The target was a PadR family transcriptional regulator from Bacillus.

Target sequence: MNFKNEKISLHLEVVNYQYKDAKDECDRNWLRVKAKLSEENKVFETMDPCLQTSDLQYMIKWFQALPTPTYNELAFMEPNLEFEFMGEKEEEFHLVIRLSLELKPAWCKEEEYEFSISITQEDRENMIRSIEEQQRKFPKR

Starting binder: MKKKIVRKAIRILALKARDYLRGESRSKEELEEFLKILKKVLDEFGDLMPPNQLEHFQKLYERLEKIVEEMDEDDDD

Structure prediction before any mutation:
């Protein structure tokens, strides 16, 4: 999953289940997410179990529903990652992305690192396909 | 204003819950207090949460309630 504007690039990738041998449905479905954030000359990389397998489906549904999502915010159980739909302008969807805690880059002194992107319909479809591929690699179990 | 405060409260709850689920030792009293707060937030502000987030916290409540019940069973020995 790639999110970018003129100055900032964020790459999110599910790399494995966090608790490989867990028996409980909630525990066995946590996903280890790799994040790489670039801001001009600065790069930040981290890895954190901030999503569950069911969250991938919620992301697909939310992106599919743009520009009329049921909720403008897409938030998860952990506050590390958040999306907000701000509106549609000139056939592009305007989104805000918020990174907190482990996903917040080391140079950010505020509680949240926030940036905006505008995505086309094609960008949205590419995003959905990227999430679907990761869902196939790490299905709900 | 209220949305920002609710969002902050949810973040604090999520961090606390994560500590419990990762096997950190907590007293029964601490878990019971957390359950009261979680239930109150869900009852009062559940409509302000995205449905997926609400579902996750409801399942968490049920799981932690079961853990507390198991502590009660151990105390009956």
């Amino acid at each position: 999953m790639n999110f970018k504007n003129e100055k900032i690039s964020l790459h999110l990738e599910v790399v494995n289940y966090q608790y490989k041998d867990a028996k409980d449905e909630c525990d066995r479905n946590w996903l280890r997410v790799k994040a790489k954030l670039s801001e001009e000359n600065k790069v930040f990389e981290t890895m954190d179990p901030c999503l569950q397998t069911s969250d991938l489906q919620y992301m697909i549904k939310w992106f599919q529903a743009l520009p009329t999502p049921t909720y403008n915010e897409l938030a998860f159980m952990e506050p590390n990652l958040e999306f907000e739909f701000m509106g549609e302008k000139e056939e592009e969807f305007h989104l805000v992305i918020r990174l907190s805690l482990e996903l917040k880059p080391a140079w950010c002194k505020e509680e949240e690192y926030e940036f905006s992107i505008s995505i086309t319909q094609e960008d949205r479809e590419n995003m959905i396909r990227s999430i679907e591929e990761q869902q196939r690699k790490f299905p709900k179990r | 204003m209220k949305k920002k405060i609710v969002r902050k409260a949810i973040r604090i709850l999520a961090l606390k819950a994560r500590d419990y689920l990762r096997g950190e030792s907590r007293s029964k009293e601490e878990l019971e207090e957390f359950l009261k707060i979680l239930k109150k937030v869900l009852d009062e502000f559940g409509d302000l949460m995205p449905p997926n987030q609400l579902e996750h916290f409801q399942k968490l409540y049920e799981r932690l309630e079961k853990i507390v019940e198991e502590m009660d069973e151990d105390d009956d020995d």

Every structure and every effect on binding described here was computed, not measured in an experiment.

## Mutant 1: L48Q and N52V

The binder's Leu48, in helix 2, had no steady contact. Its Asn52, in helix 3, lay against target Tyr58 and hydrogen-bonded to the Ala75 backbone. Binding-wise, the mutant was predicted to be improved, and it became the working design.

Gln48 made a backbone hydrogen bond to target Tyr71, while Val52 nestled against Tyr58, Leu74 and Phe76. That greasy patch probably suited valine better than an amide, though neither substitution was tested alone.

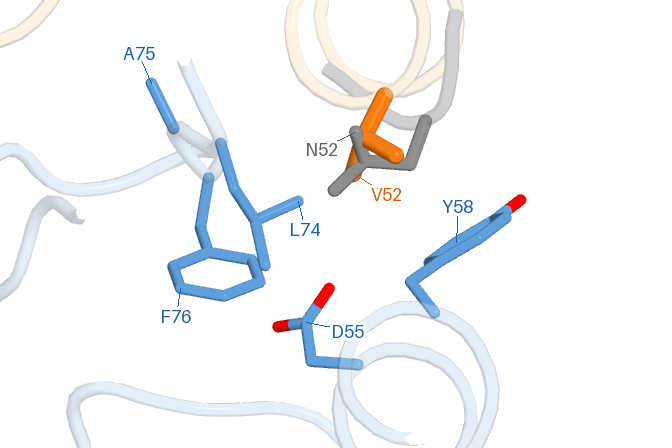
N52V near target Tyr58, Leu74 and Phe76, with the old side chain gray, the new one orange and target residues blue. Here and below, any dashes link polar atoms that lie close in one sampled model; the description keeps to bonds found in a majority of the models.

## Mutant 2: M49Y and P51Y

The binder's loop residue Met49 only grazed target Tyr71, while Pro51, at the start of helix 3, rested on it. With both tyrosines introduced, binding was predicted to weaken sharply.

No reliable binding pose emerged. The rings may have been too bulky, or losing proline may have loosened the turn.

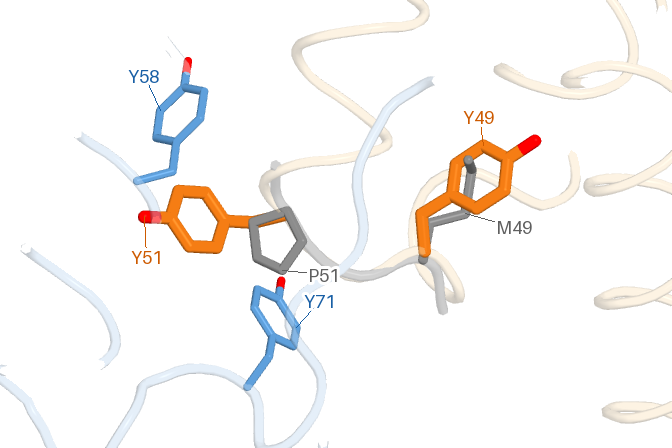
P51Y and M49Y with target Tyr58 and Tyr71.

## Mutant 3: R18I and M49E

Binder Arg18, in helix 1, leaned on target Glu78 and formed a salt bridge with Glu102; Met49 brushed Tyr71. Predicted affinity went far down.

The complex could not be modelled with confidence. Removing a positive charge and adding a negative one plausibly suited this acidic surface poorly.

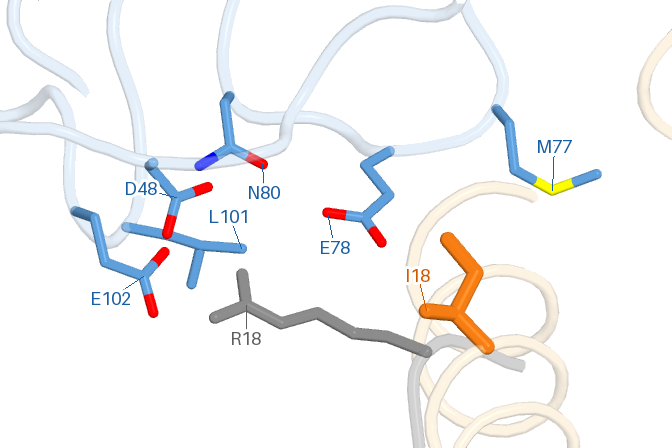
R18I laid onto the earlier pose, near target Glu78 and Glu102.

## Mutant 4: R63N

Binder Arg63, in helix 3, sat against target Cys26. Carrying R63N, the binder was predicted to bind about as before, so the working design stayed.

Asn63 kept that contact, suggesting that arginine's charge and length mattered little here.

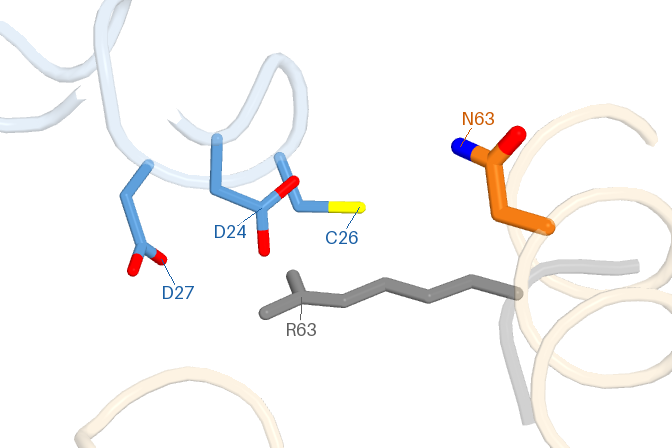
R63N with target Asp24, Cys26 and Asp27.

## Mutant 5: E55K and I67K

In the binder's helix 3, Glu55 hydrogen-bonded to target Tyr58, and Ile67 had no lasting contact. The bottom line was better predicted binding, and both substitutions entered the working design.

Lys55 scarcely reached Tyr58 and Lys67 made no steady contact, so direct contacts did not explain the gain. A more positive binder may simply have complemented the acidic target.

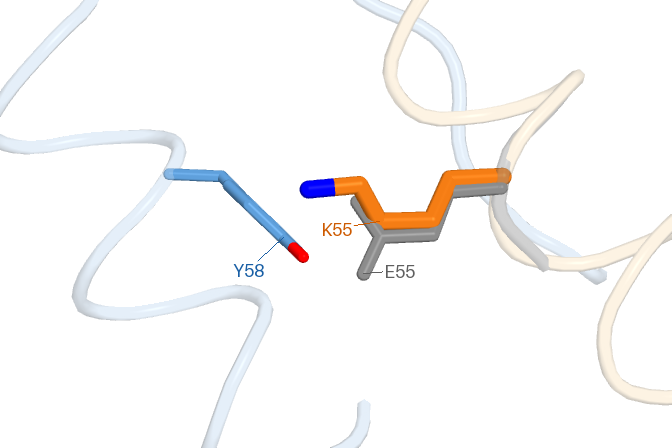
E55K beside target Tyr58.

## Mutant 6: R11E and Q53V

Binder Arg11, in helix 1, hydrogen-bonded to target Ser100 and paired with Glu112. Gln53, in helix 3, lay on target Ala75 and Phe76, bonding backbone to backbone with the former and also to the latter's backbone. For binding, this mutant was predicted to be severely impaired.

It had no dependable pose. Glu11 would have faced a like charge, and valine lacks glutamine's hydrogen-bonding amide; either could have been responsible.

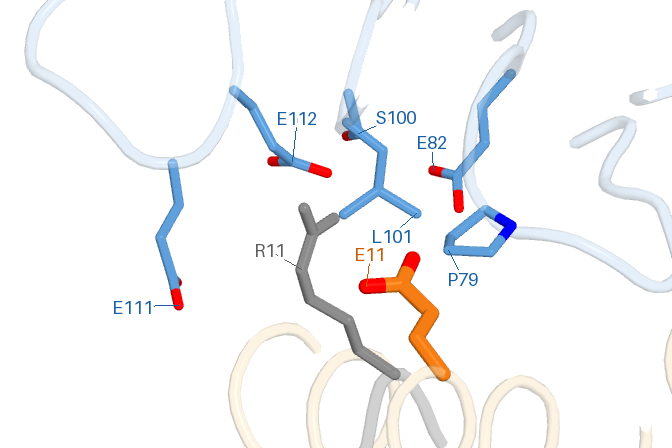
R11E laid onto the earlier pose, near target Ser100, Glu111 and Glu112.

## Mutant 7: L60Q

Binder Leu60, in helix 3, packed against target Met77. With L60Q introduced, binding was expected to weaken.

Gln60 still touched Met77, but a polar amide was probably a poorer partner than leucine for that nonpolar side chain.

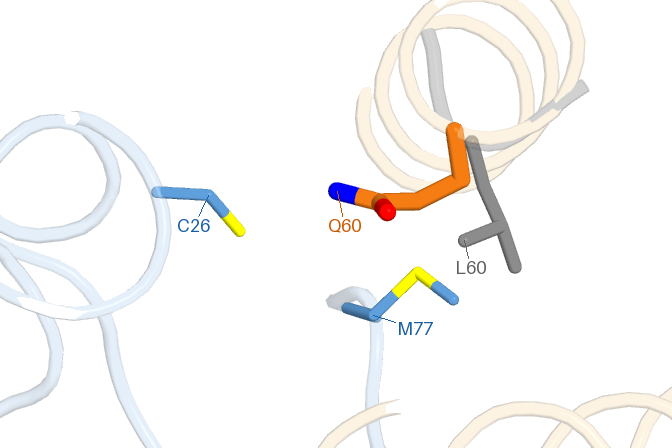
L60Q with target Cys26 and Met77.

## Mutant 8: P50D and P51V

The binder's loop residue Pro50 rested on target Tyr71, Glu73 and Ala75, and Pro51 on Tyr71. The affinity prediction dropped steeply.

No convincing pose was found. The prolines likely stiffened the entry to helix 3, and Asp50 would also have put a negative charge near target Glu73.

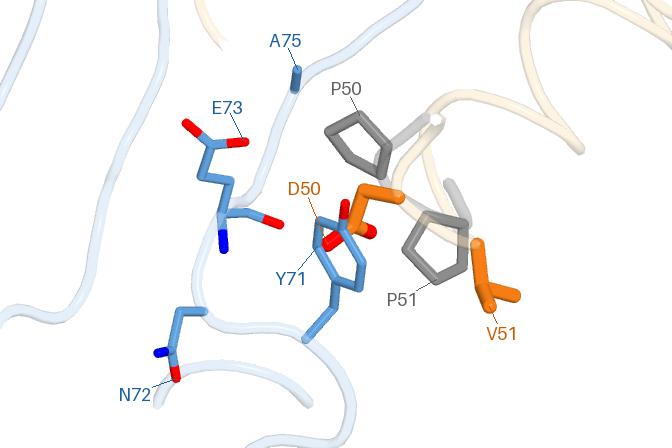
P50D and P51V laid onto the earlier pose, near target Tyr71, Glu73 and Ala75.

## Mutant 9: H56Q

Binder His56, in helix 3, hydrogen-bonded to target Asp55 and pressed against Phe76 and Met77. With H56Q, the binder was predicted to bind much more readily, making this the working design.

Gln56 kept those contacts and added a hydrogen bond to the Met77 backbone, which its flexible amide could probably reach better than a rigid ring. Helix 1 contacts shifted too: binder Arg7 gave up its salt bridge to target Glu82 and settled against Arg98 and Glu112, and binder Lys8 against Glu111. The bond from binder Gln48 to Tyr71 disappeared.

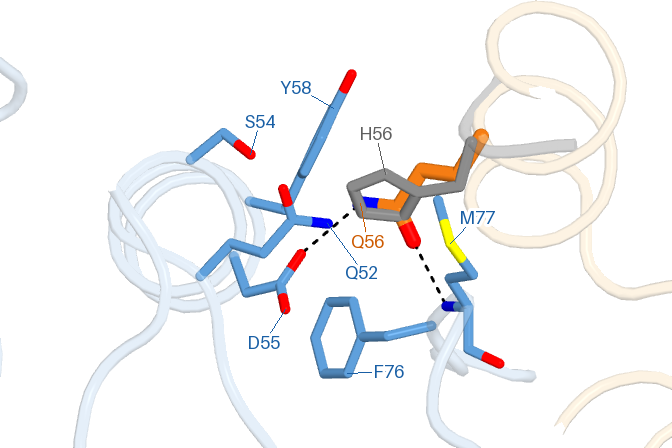
H56Q with target Asp55, Phe76 and Met77.

## Mutant 10: E24Q and V52N

The binder's loop residue Glu24 had no steady contact, whereas Val52 sat among target Tyr58, Tyr71, Leu74 and Phe76. The upshot was far poorer predicted binding.

Gln24 stayed clear of the target. Asn52 regained its bond to the Ala75 backbone but, of that cluster, kept only Tyr58. Together with mutant 1, this suggested that nonpolar packing was worth more than the hydrogen bond, although E24Q could not be excluded.

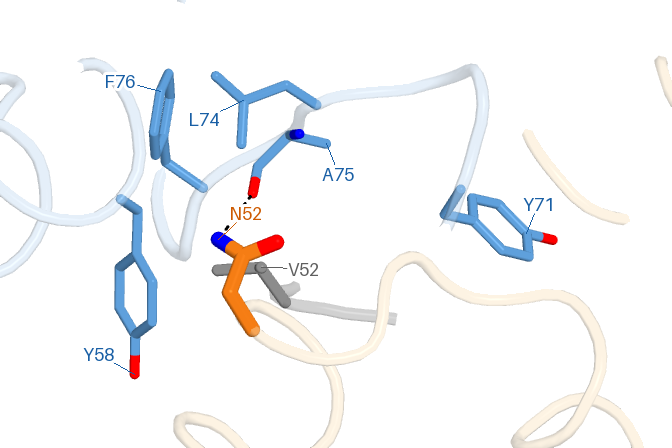
V52N with target Tyr58, Tyr71, Leu74, Ala75 and Phe76.

## Mutant 11: A14S and R26Y

Binder Ala14, in helix 1, touched target Pro79, while the binder's loop residue Arg26 made no regular contact. Binding-wise, the mutant was predicted to be essentially unchanged, and it was not kept.

Ser14 stayed on Pro79 and hydrogen-bonded to Glu78 and the Met77 backbone; Tyr26 remained uninvolved. The new bonds may only have repaid the cost of stripping water from the hydroxyl.

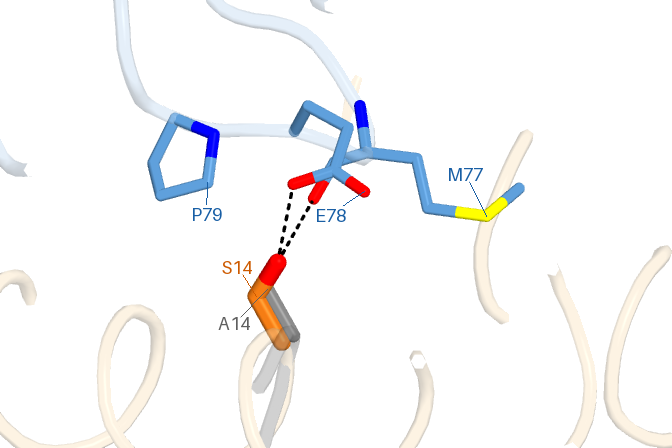
A14S with target Met77, Glu78 and Pro79.

## Mutant 12: R11L and D74A

Binder Arg11 now lay along target Pro79, Leu101 and Glu112, forming salt bridges with Glu111 and Glu112. Binder Asp74, late in helix 3, had no steady partner. With these substitutions, binding was predicted to weaken.

Leu11 preserved the packing on Pro79 and Leu101 but not the salt bridges, and binder Lys8 lost its own to Glu111. Since Ala74 stayed off the interface, the missing charge at 11 was the likelier cause.

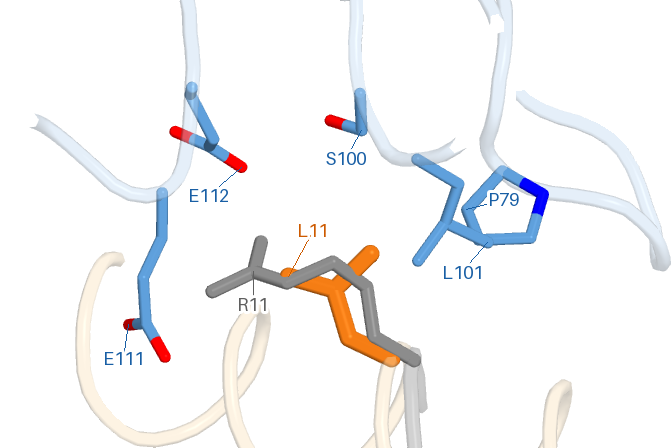
R11L with target Pro79, Leu101, Glu111 and Glu112.

## Mutant 13: K8R and R63N

Binder Lys8, in helix 1, both packed against and salt-bridged target Glu111, and Arg63 touched Cys26. Computed affinity fell a long way.

Arg8 retained the salt bridge without the packing, and Asn63 hardly reached Cys26. Binder Arg7 and Arg11 lost packing too. R63N had been neutral in an earlier background, so suspicion fell on the bulkier Arg8 disturbing its neighbours.

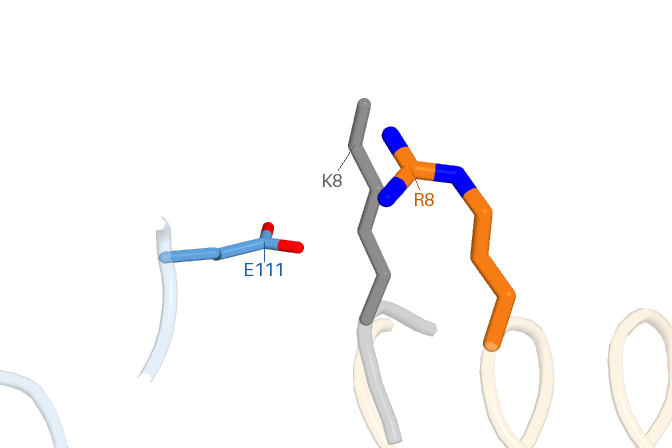
K8R beside target Glu111.

## Mutant 14: R7K

Binder Arg7, in helix 1, formed a salt bridge with target Glu112 and packed against both it and the like-charged Arg98. Given R7K, the binder was predicted to bind much less readily.

Lys7 remained near Arg98 but lost the packing and the salt bridge, and binder Lys8 let go of Glu111. Charge alone was apparently insufficient: arginine's longer reach and flat guanidinium, which can stack on another arginine, probably mattered.

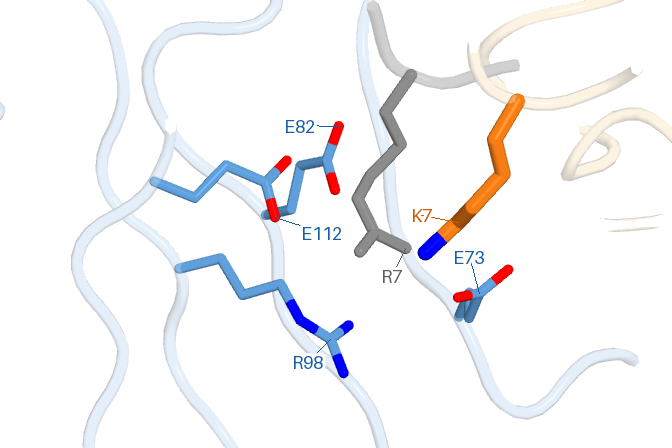
R7K with target Glu73, Glu82, Arg98 and Glu112.

## Mutant 15: L15A and R18Q

In the binder's helix 1, Leu15 packed on target Leu101, while Arg18 lay against Glu78 and salt-bridged it and Glu102. The bottom line was poorer predicted binding.

Ala15 no longer reached Leu101. Gln18 still touched and hydrogen-bonded to Glu78, but the salt bridges were gone. Either loss could have explained the decline.

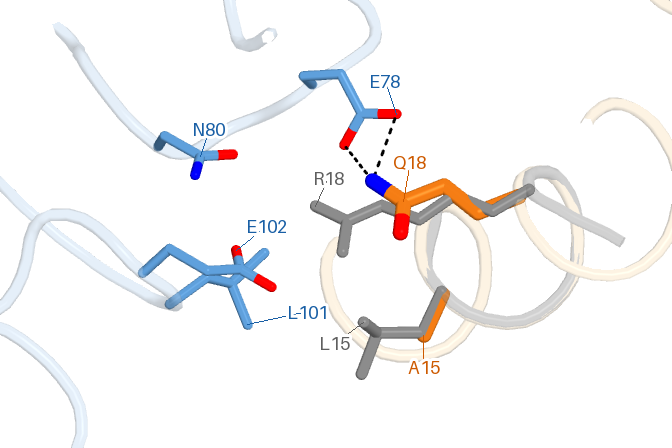
R18Q and L15A with target Glu78, Leu101 and Glu102.

## Mutant 16: R22F and P50Q

The binder's loop residue Arg22 skimmed target Tyr19 and Asp27, and Pro50 rested on Glu73 and Ala75. In binding terms, the mutant was predicted to be badly impaired.

No trustworthy pose resulted. As in mutant 8, losing Pro50 may have unsettled the turn, though Phe22 could also have contributed.

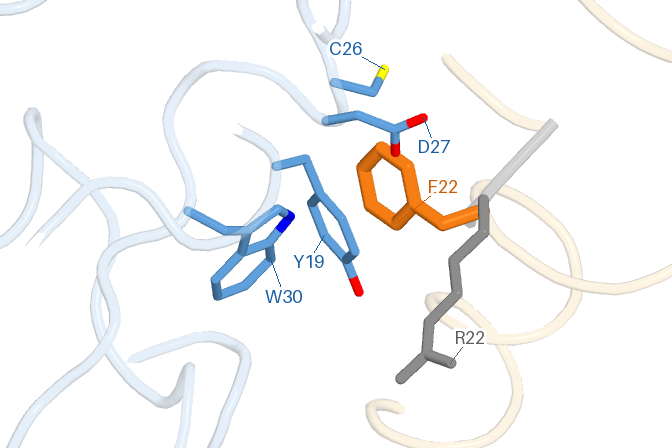
R22F laid onto the earlier pose, near target Tyr19 and Asp27.

## What this target wants

The best design was mutant 9, carrying L48Q, N52V, E55K, H56Q and I67K. It was predicted to bind far better than the start, with a confidently modelled interface.

Final binder: MKKKIVRKAIRILALKARDYLRGESRSKEELEEFLKILKKVLDEFGDQMPPVQLKQFQKLYERLEKKVEEMDEDDDD

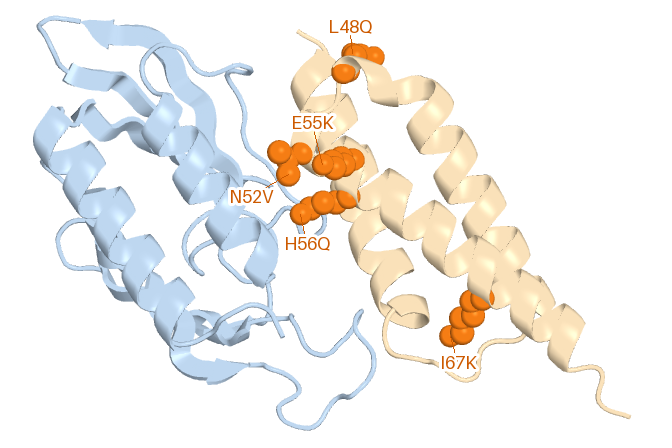
The final complex, with the target pale blue, the binder pale orange and side chains differing from the start as orange spheres.

Along binder helix 1, the predictions favored positive side chains facing target Glu78, Glu102, Glu111 and Glu112: arginine specifically at 7, probably lysine at 8, and arginine at 11 and 18. Between them, a small residue at 14 and leucine at 15 covered target Pro79 and Leu101.

Along binder helix 3, they favored nonpolar Val52 against the target's Tyr58, Leu74 and Phe76, with Leu60 against Met77. Glutamine at 56, and probably at 53, suited the target's backbone at Phe76 and Met77. Position 63 appeared more tolerant.

The predictions argued against replacing binder Pro50 or Pro51, removing helix 1's positive charges, or putting polar groups at 52 and 60, though much of that evidence came from paired substitutions. Neither an extra hydrogen bond nor a charge-preserving swap guaranteed that predicted binding would improve.